# Mutating a minibinder against cytidine deaminase

The starting design is an 86-residue helical minibinder that sits across several loops and helices of cytidine deaminase.

Target: MTPTDSELLELAREAAQHAYAPYSDFPVGAALLFSNGRVVTGCNVENASFGLTICAERTAVTRAIISGEPNRSERPRIVAAAVVGLKAQPCYPCGACRQVLSEFGCERVIVAEHDRAHSVPFAELLPYAFGPDSL

Starting binder: GESEAEIRAKAIKKAIEEDPIEGLILLNEILEGITQKEAKELKKELAKVISKEEAEELKELLIKYPELSKNHAYKIFLYELIEELQ

Folding the sequences together gives this model.
Amino acid sequence: MTPTDSELLELAREAAQHAYAPYSDFPVGAALLFSNGRVVTGCNVENASFGLTICAERTAVTRAIISGEPNRSERPRIVAAAVVGLKAQPCYPCGACRQVLSEFGCERVIVAEHDRAHSVPFAELLPYAFGPDSL
Amino acid sequence: GESEAEIRAKAIKKAIEEDPIEGLILLNEILEGITQKEAKELKKELAKVISKEEAEELKELLIKYPELSKNHAYKIFLYELIEELQ
């Protein structure tokens, strides 16, 4: 059963509860839906060094890769990425995470607006993205 | 003497006056290389020298130039700065 946009957003909201955000107190969660039906969640992980903070989307991608099949023959494909910040809406992916999502062919992003799911085609977020075939 | 945070905040303000894009680039370069404690001090000093309008403009520029954003912390910093300017 494929989750709805609202169900994905709720999974992202639940994942945000796990965030390690002692410096900002601003938890962020992500839920990635893959083309094979898998859902993998992530949360932001802050660091005492500001620049070493890891986005929720990136933690979700790394979890998906390590938990997937070894020696894969096909690139995993993200159908939708739900992202939610618990202190402000909407919470769109940062630029680095847009590039990370693009690497896996992300089709759309789901954010919260007025506590409701709002889906945006990924092309509207990163029209000049570098992909594996760029060069 | 002036603290490191005061010096950085004044440098960022001067860069914003020249070009808000240059101000955002300088802010993000500084943030990349400091601790969270130093970033908190910088935010406090920035709030003394920039306006809410200037901070909102930096936030909009970060949205427009997504390649300048390396993680959630950069947009959260600006969000918190804007909140302090109320």

Binder residues L31, Q36, A39, A73, Y74 and F77 surround the target's F50. The binder loop from P66 to N71 runs past target R58, G95 and R98, and helix 5 follows, placing H72 against target C55 and I76 and Y79 against target F26.

All structures and binding outcomes here are computer predictions, not measurements. Each design mutates the best binder so far, called the parent.

## L31V, H72Q and Y79R

The L31V/H72Q/Y79R mutant has diminished predicted binding. In the parent, L31 touches target F50, H72 hydrogen-bonds to target A56 and E57, and Y79 lies against target F26 and A88. The mutant cannot be placed reliably, and no single mutation can be blamed.

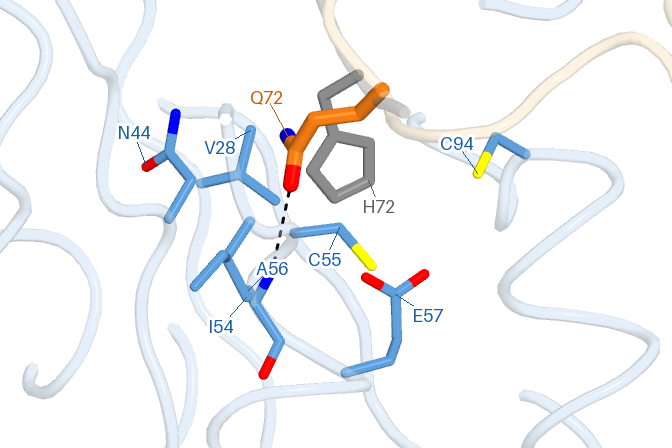
H72Q near target C55, A56 and E57, with the old side chain gray, the new one orange and the target residues blue. Each close-up shows one of several predicted models, with close polar atoms joined by dashes; a bond that most other predictions lack is treated as absent in the text.

## N71H and A73E

Predicted binding with N71H and A73E worsens sharply. The parent's N71 hydrogen-bonds to the backbone of target G51 and T53, while A73 nestles against target F50 and T53. No dependable pose emerges, perhaps because histidine misses those bonds or glutamate buries a charge.

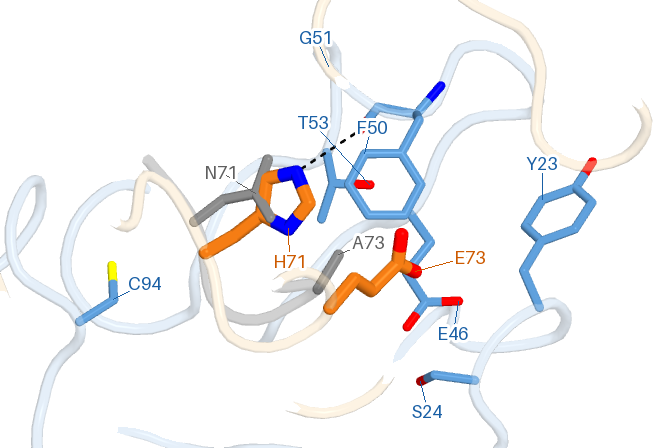
N71H and A73E beside target F50, G51 and T53.

## Q36G

For Q36G, the predicted outcome is a large loss of affinity. Q36, in helix 3, packs against target Y23, A48 and F50 and hydrogen-bonds to the backbone of N47 and A48. Glycine removes the side chain and may loosen the helix, which would explain why the binder's placement becomes uncertain.

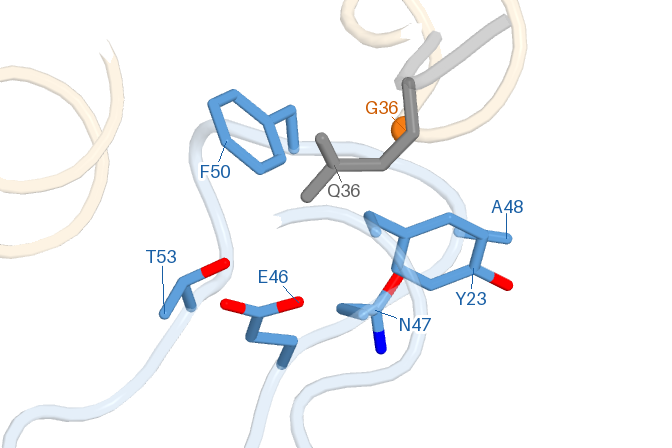
Q36G among target Y23, N47, A48 and F50.

## F77V

As a result of F77V, predicted affinity decreases. The parent's F77 ring rests on target F50, and the mutant has no trustworthy pose. Valine is still hydrophobic, but it probably lacks the reach, and it suits a helix less well.

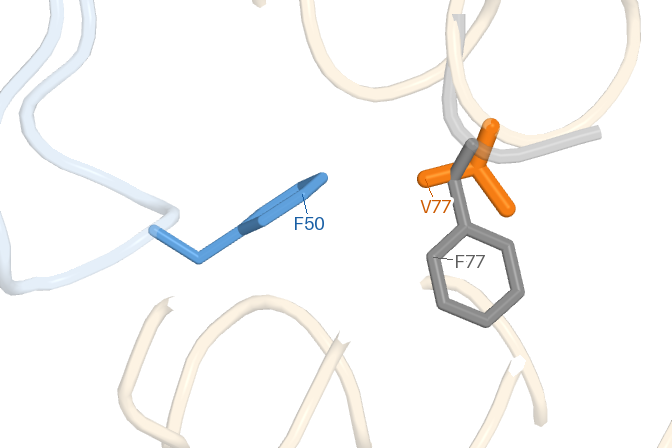
F77V next to target F50.

## Y74S

The Y74S mutant shows greatly diminished binding in the prediction. Y74 also covers target F50 from helix 5. Small, polar serine likely leaves that ring exposed, though the modelled complex is too uncertain to confirm it.

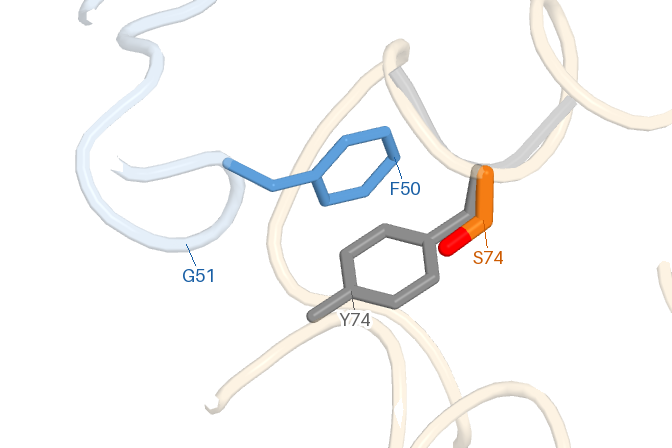
Y74S beside target F50 and G51.

## Q36Y, L62Q and A73E

Computed binding with Q36Y, L62Q and A73E is far worse, with no convincing pose. L62, in helix 4, has no steady target contact to lose. Tyrosine may not reproduce Q36's bond to target N47, and glutamate again puts charge beside target F50, but their effects are not separated.

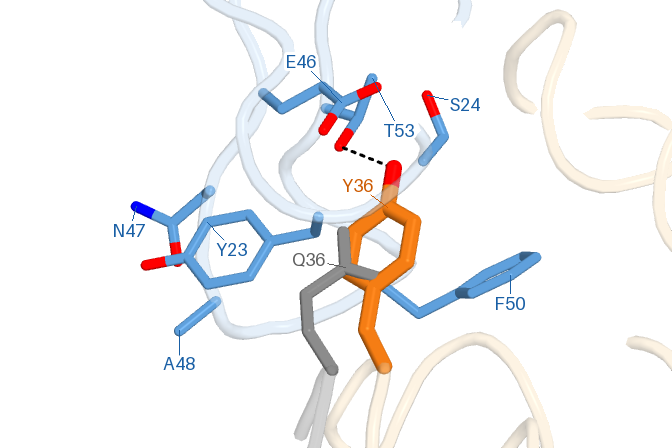
Q36Y near target Y23, N47, A48 and F50.

## F77H

For F77H, the prediction is a large loss of affinity, and the binder finds no clear placement. Histidine keeps a ring where F77 meets target F50, but a much more polar one. Together with the milder loss from valine, this suggests that hydrophobicity matters more here than ring shape.

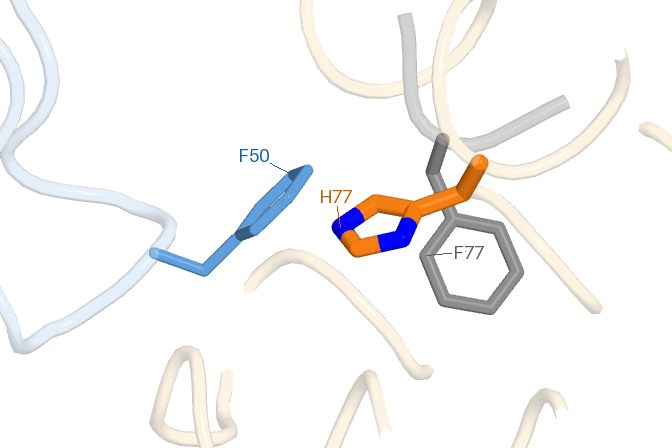
F77H next to target F50.

## Q36K, H72S and Y74G

With Q36K, H72S and Y74G, expected affinity falls steeply. These replace the amide that bonds to target N47, the histidine against target C55 and a ring covering target F50. With no reliable structure, the loss cannot be apportioned, although positions 36 and 74 are each sensitive on their own.

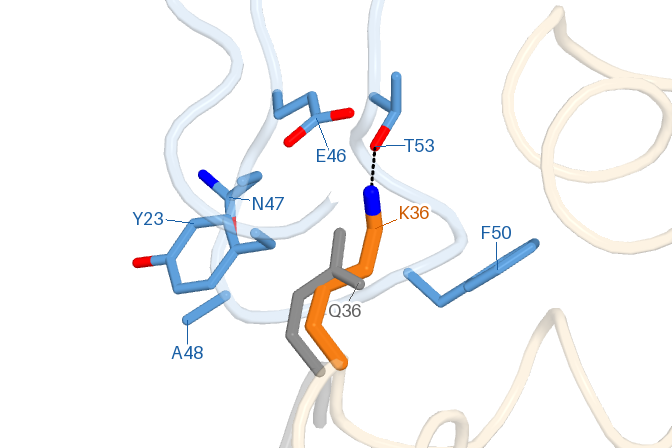
Q36K near target Y23, E46, N47 and F50.

## A73L

The A73L mutant has enhanced predicted binding and becomes the parent. Leucine touches target F50 and T53 just as alanine does, presumably filling the space more completely. Nearby, binder N71 switches its hydrogen bond from the backbone of target G51 to that of F50. Binder S69 loses a backbone bond to target G95, and H72 loses its bond to target E57.

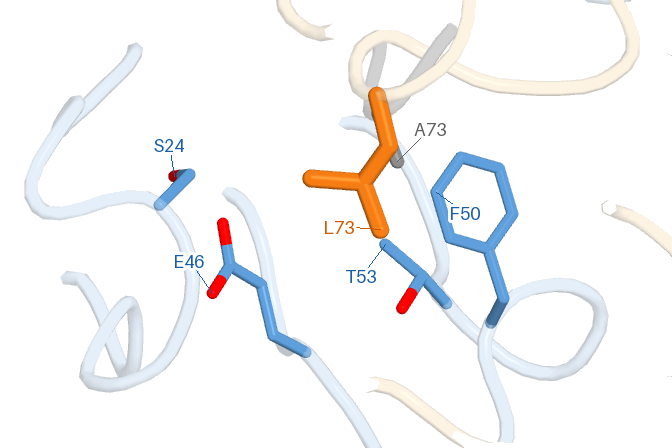
A73L against target F50 and T53.

## E32N, Q36V and N71W

Predicted binding with E32N, Q36V and N71W worsens greatly, leaving no credible pose. E32 only grazes target G51, whereas the side chains of Q36 and N71 hydrogen-bond to the target backbone. Valine cannot make such a bond, and tryptophan may be too bulky beside target T53.

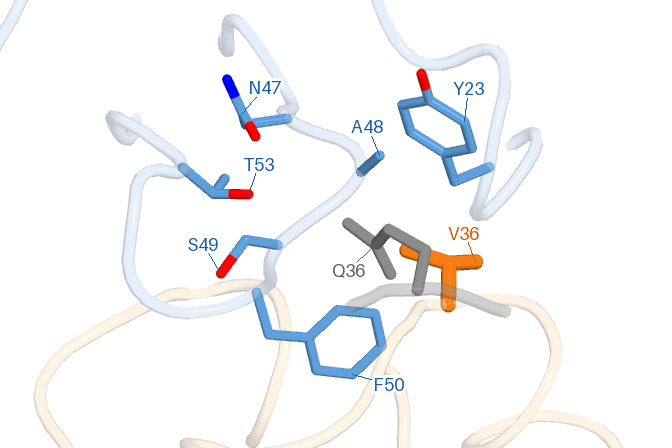
Q36V near target Y23, N47, A48 and F50.

## E29S and H72S

For E29S with H72S, the predicted outcome is a loss of affinity. Binder position 29 makes no steady target contact before or after. In this parent, H72 hydrogen-bonds to target N44 and E46 and packs against N44 and C55. Serine hardly reaches that pocket, which is the likelier cause, even though L73 picks up target E46.

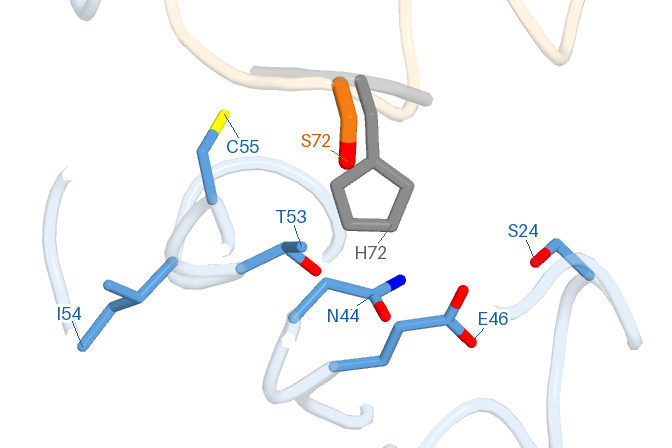
H72S facing target N44, E46 and C55.

## E67Y, Y74H and E80Q

As a result of E67Y, Y74H and E80Q, predicted affinity increases, and all three carry forward. In the binder loop, Y67 reaches target P127, where glutamate had no steady contact. H74 keeps a ring on target F50, and Q80 turns a glancing touch on target S24 into a hydrogen bond to its backbone. L73 also gains target E46, while N71 loses its bond to target T53. Any of the three mutations could drive the gain.

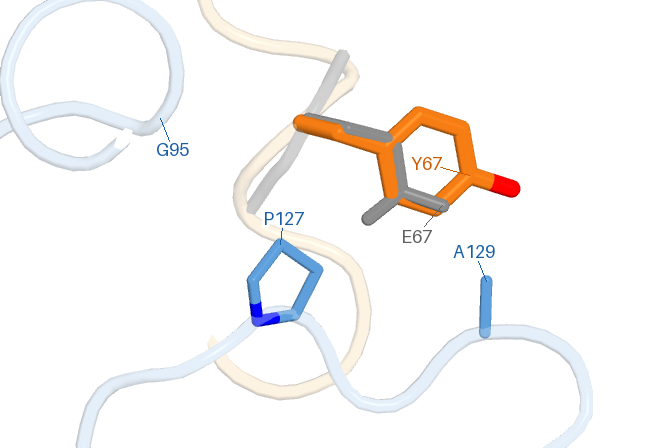
E67Y near target G95, P127 and A129.

## K75Q

The K75Q mutant roughly preserves predicted binding, so the parent stays. Glutamine keeps lysine's hydrogen bond to the backbone of target Y92 and adds packing against C91. Binder I63 gains target Y92 and R98, and S69 regains its backbone bond to target G95, but Y67 leaves target P127. The changes appear to balance out.

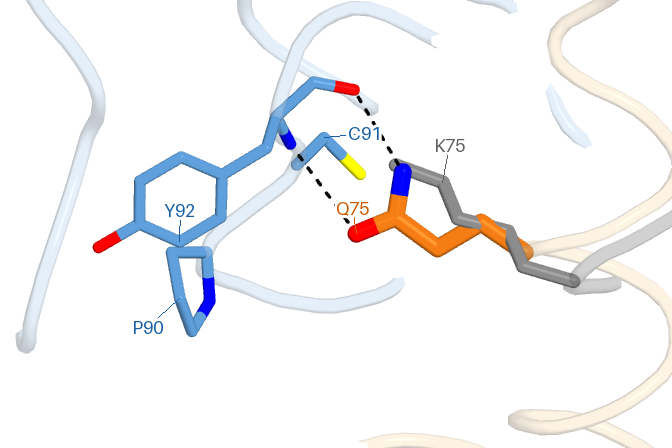
K75Q beside target P90, C91 and Y92.

## H72S

Predicted binding with H72S alone worsens. Serine gives up histidine's hydrogen bonds to target N44 and E46 and only brushes the pocket, while Y67 loses target P127. New contacts from binder I63, K75 and Y79 to target R98, C91 and F26, respectively, apparently do not compensate.

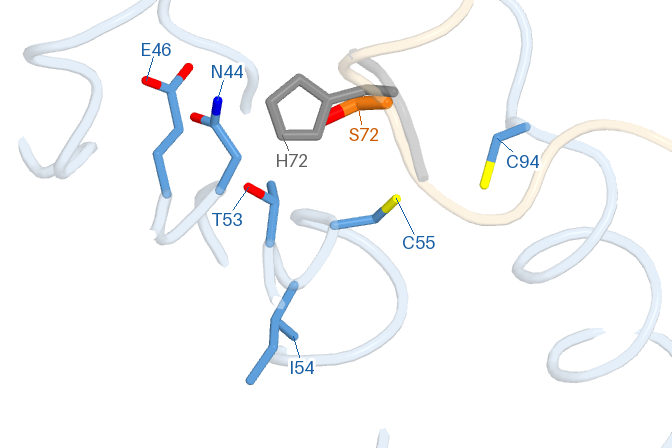
H72S among target N44, E46, C55 and C94.

## H72S and K75Q

For H72S and K75Q together, the predicted outcome is a gain of affinity, making this the new parent. S72 still surrenders the bonds to target N44 and E46. Q75 again meets target C91 and Y92, with the same shifts at binder I63, Y67 and S69 as for K75Q alone. The contacts do not explain why a harmful mutation and a neutral one help in combination, but their effects clearly do not just add.

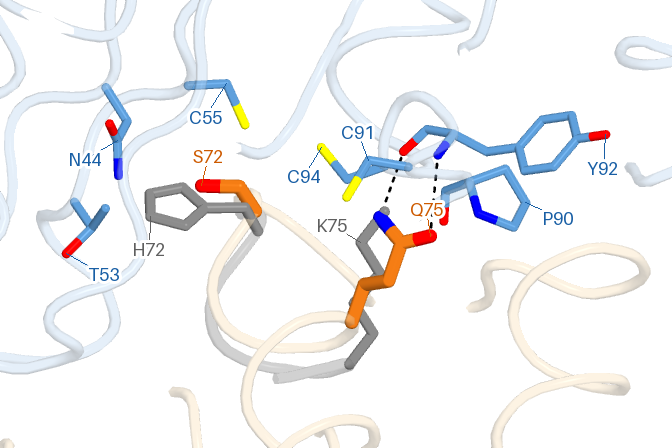
H72S and K75Q with target N44, C55, C91 and Y92.

## L31F, P66A and L73K

As a result of L31F, P66A and L73K, modelled affinity drops sharply. F31 still touches target F50, but A66 keeps only target R98, losing proline's contacts with G95 and Y128. K73 trades target E46 for G51 and brings a charge alongside F50. Binder F77 gains target F50, but N71 and H74 lose their hold on it. Lost packing and buried charge are both plausible causes.

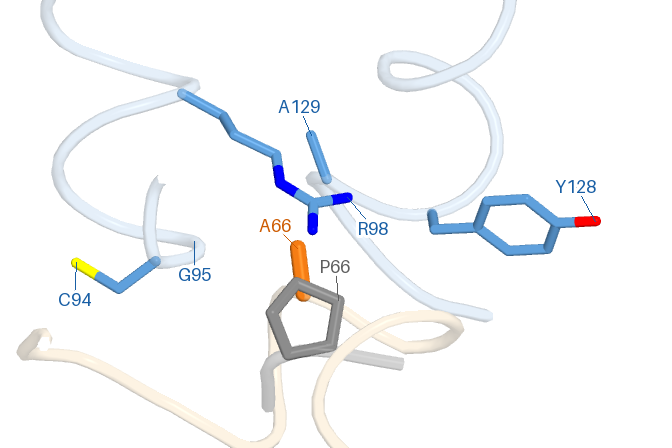
P66A near target G95, R98 and Y128.

## Q36Y, H74Q and Q80R

The Q36Y/H74Q/Q80R mutant has greatly diminished predicted binding and no well-defined pose. It replaces the glutamines that hydrogen-bond to target N47 and S24 and takes a ring off target F50. Position 36 is a reasonable suspect, but it is not isolated here.

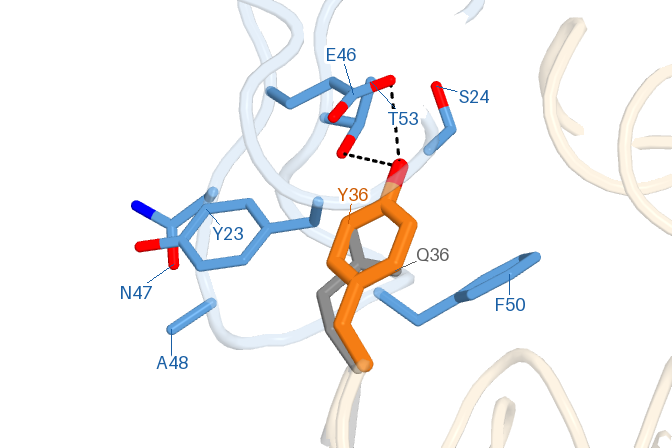
Q36Y beside target Y23, S24, N47 and F50.

## The resulting design

The best design is the one made by adding H72S and K75Q together, and it also carries E67Y, A73L, Y74H and E80Q. It is predicted to bind far better than the start, with a confidently modelled interface in which Y67 now rests on target L135.

Final binder: GESEAEIRAKAIKKAIEEDPIEGLILLNEILEGITQKEAKELKKELAKVISKEEAEELKELLIKYPYLSKNSLHQIFLYQLIEELQ

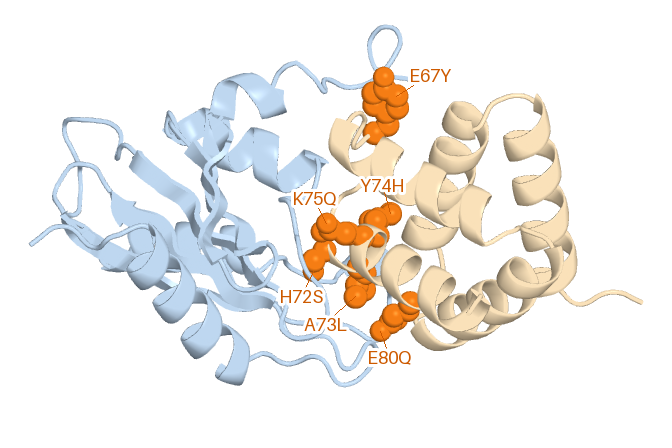
The final complex, with the target pale blue, the binder pale orange and the side chains that differ from the start as orange spheres.

## What this target wants

The predictions favor a snug, uncharged enclosure around target F50. Binder L31 and A39 contribute, leucine beats alanine at 73, and position 74 seems to need a ring, either tyrosine or histidine. Phenylalanine at 77 beats valine and histidine in the starting design, although it is not a steady contact in the final one.

Around that core, the predictions favor neutral amides that hydrogen-bond to the target backbone: binder Q36 and N71, joined by Q75 and Q80, whose benefit appears only in combinations. Binder P66 and S69 hold the loop against target G95, and I76 covers target F26. Position 72 prefers histidine when 75 is lysine, but serine does better alongside Q75.

Avoid replacing Q36, shrinking position 74, putting a charge at 73 or adding bulk at 71. Every design that does so is predicted to bind far worse, though the last two warnings rest only on combined mutations.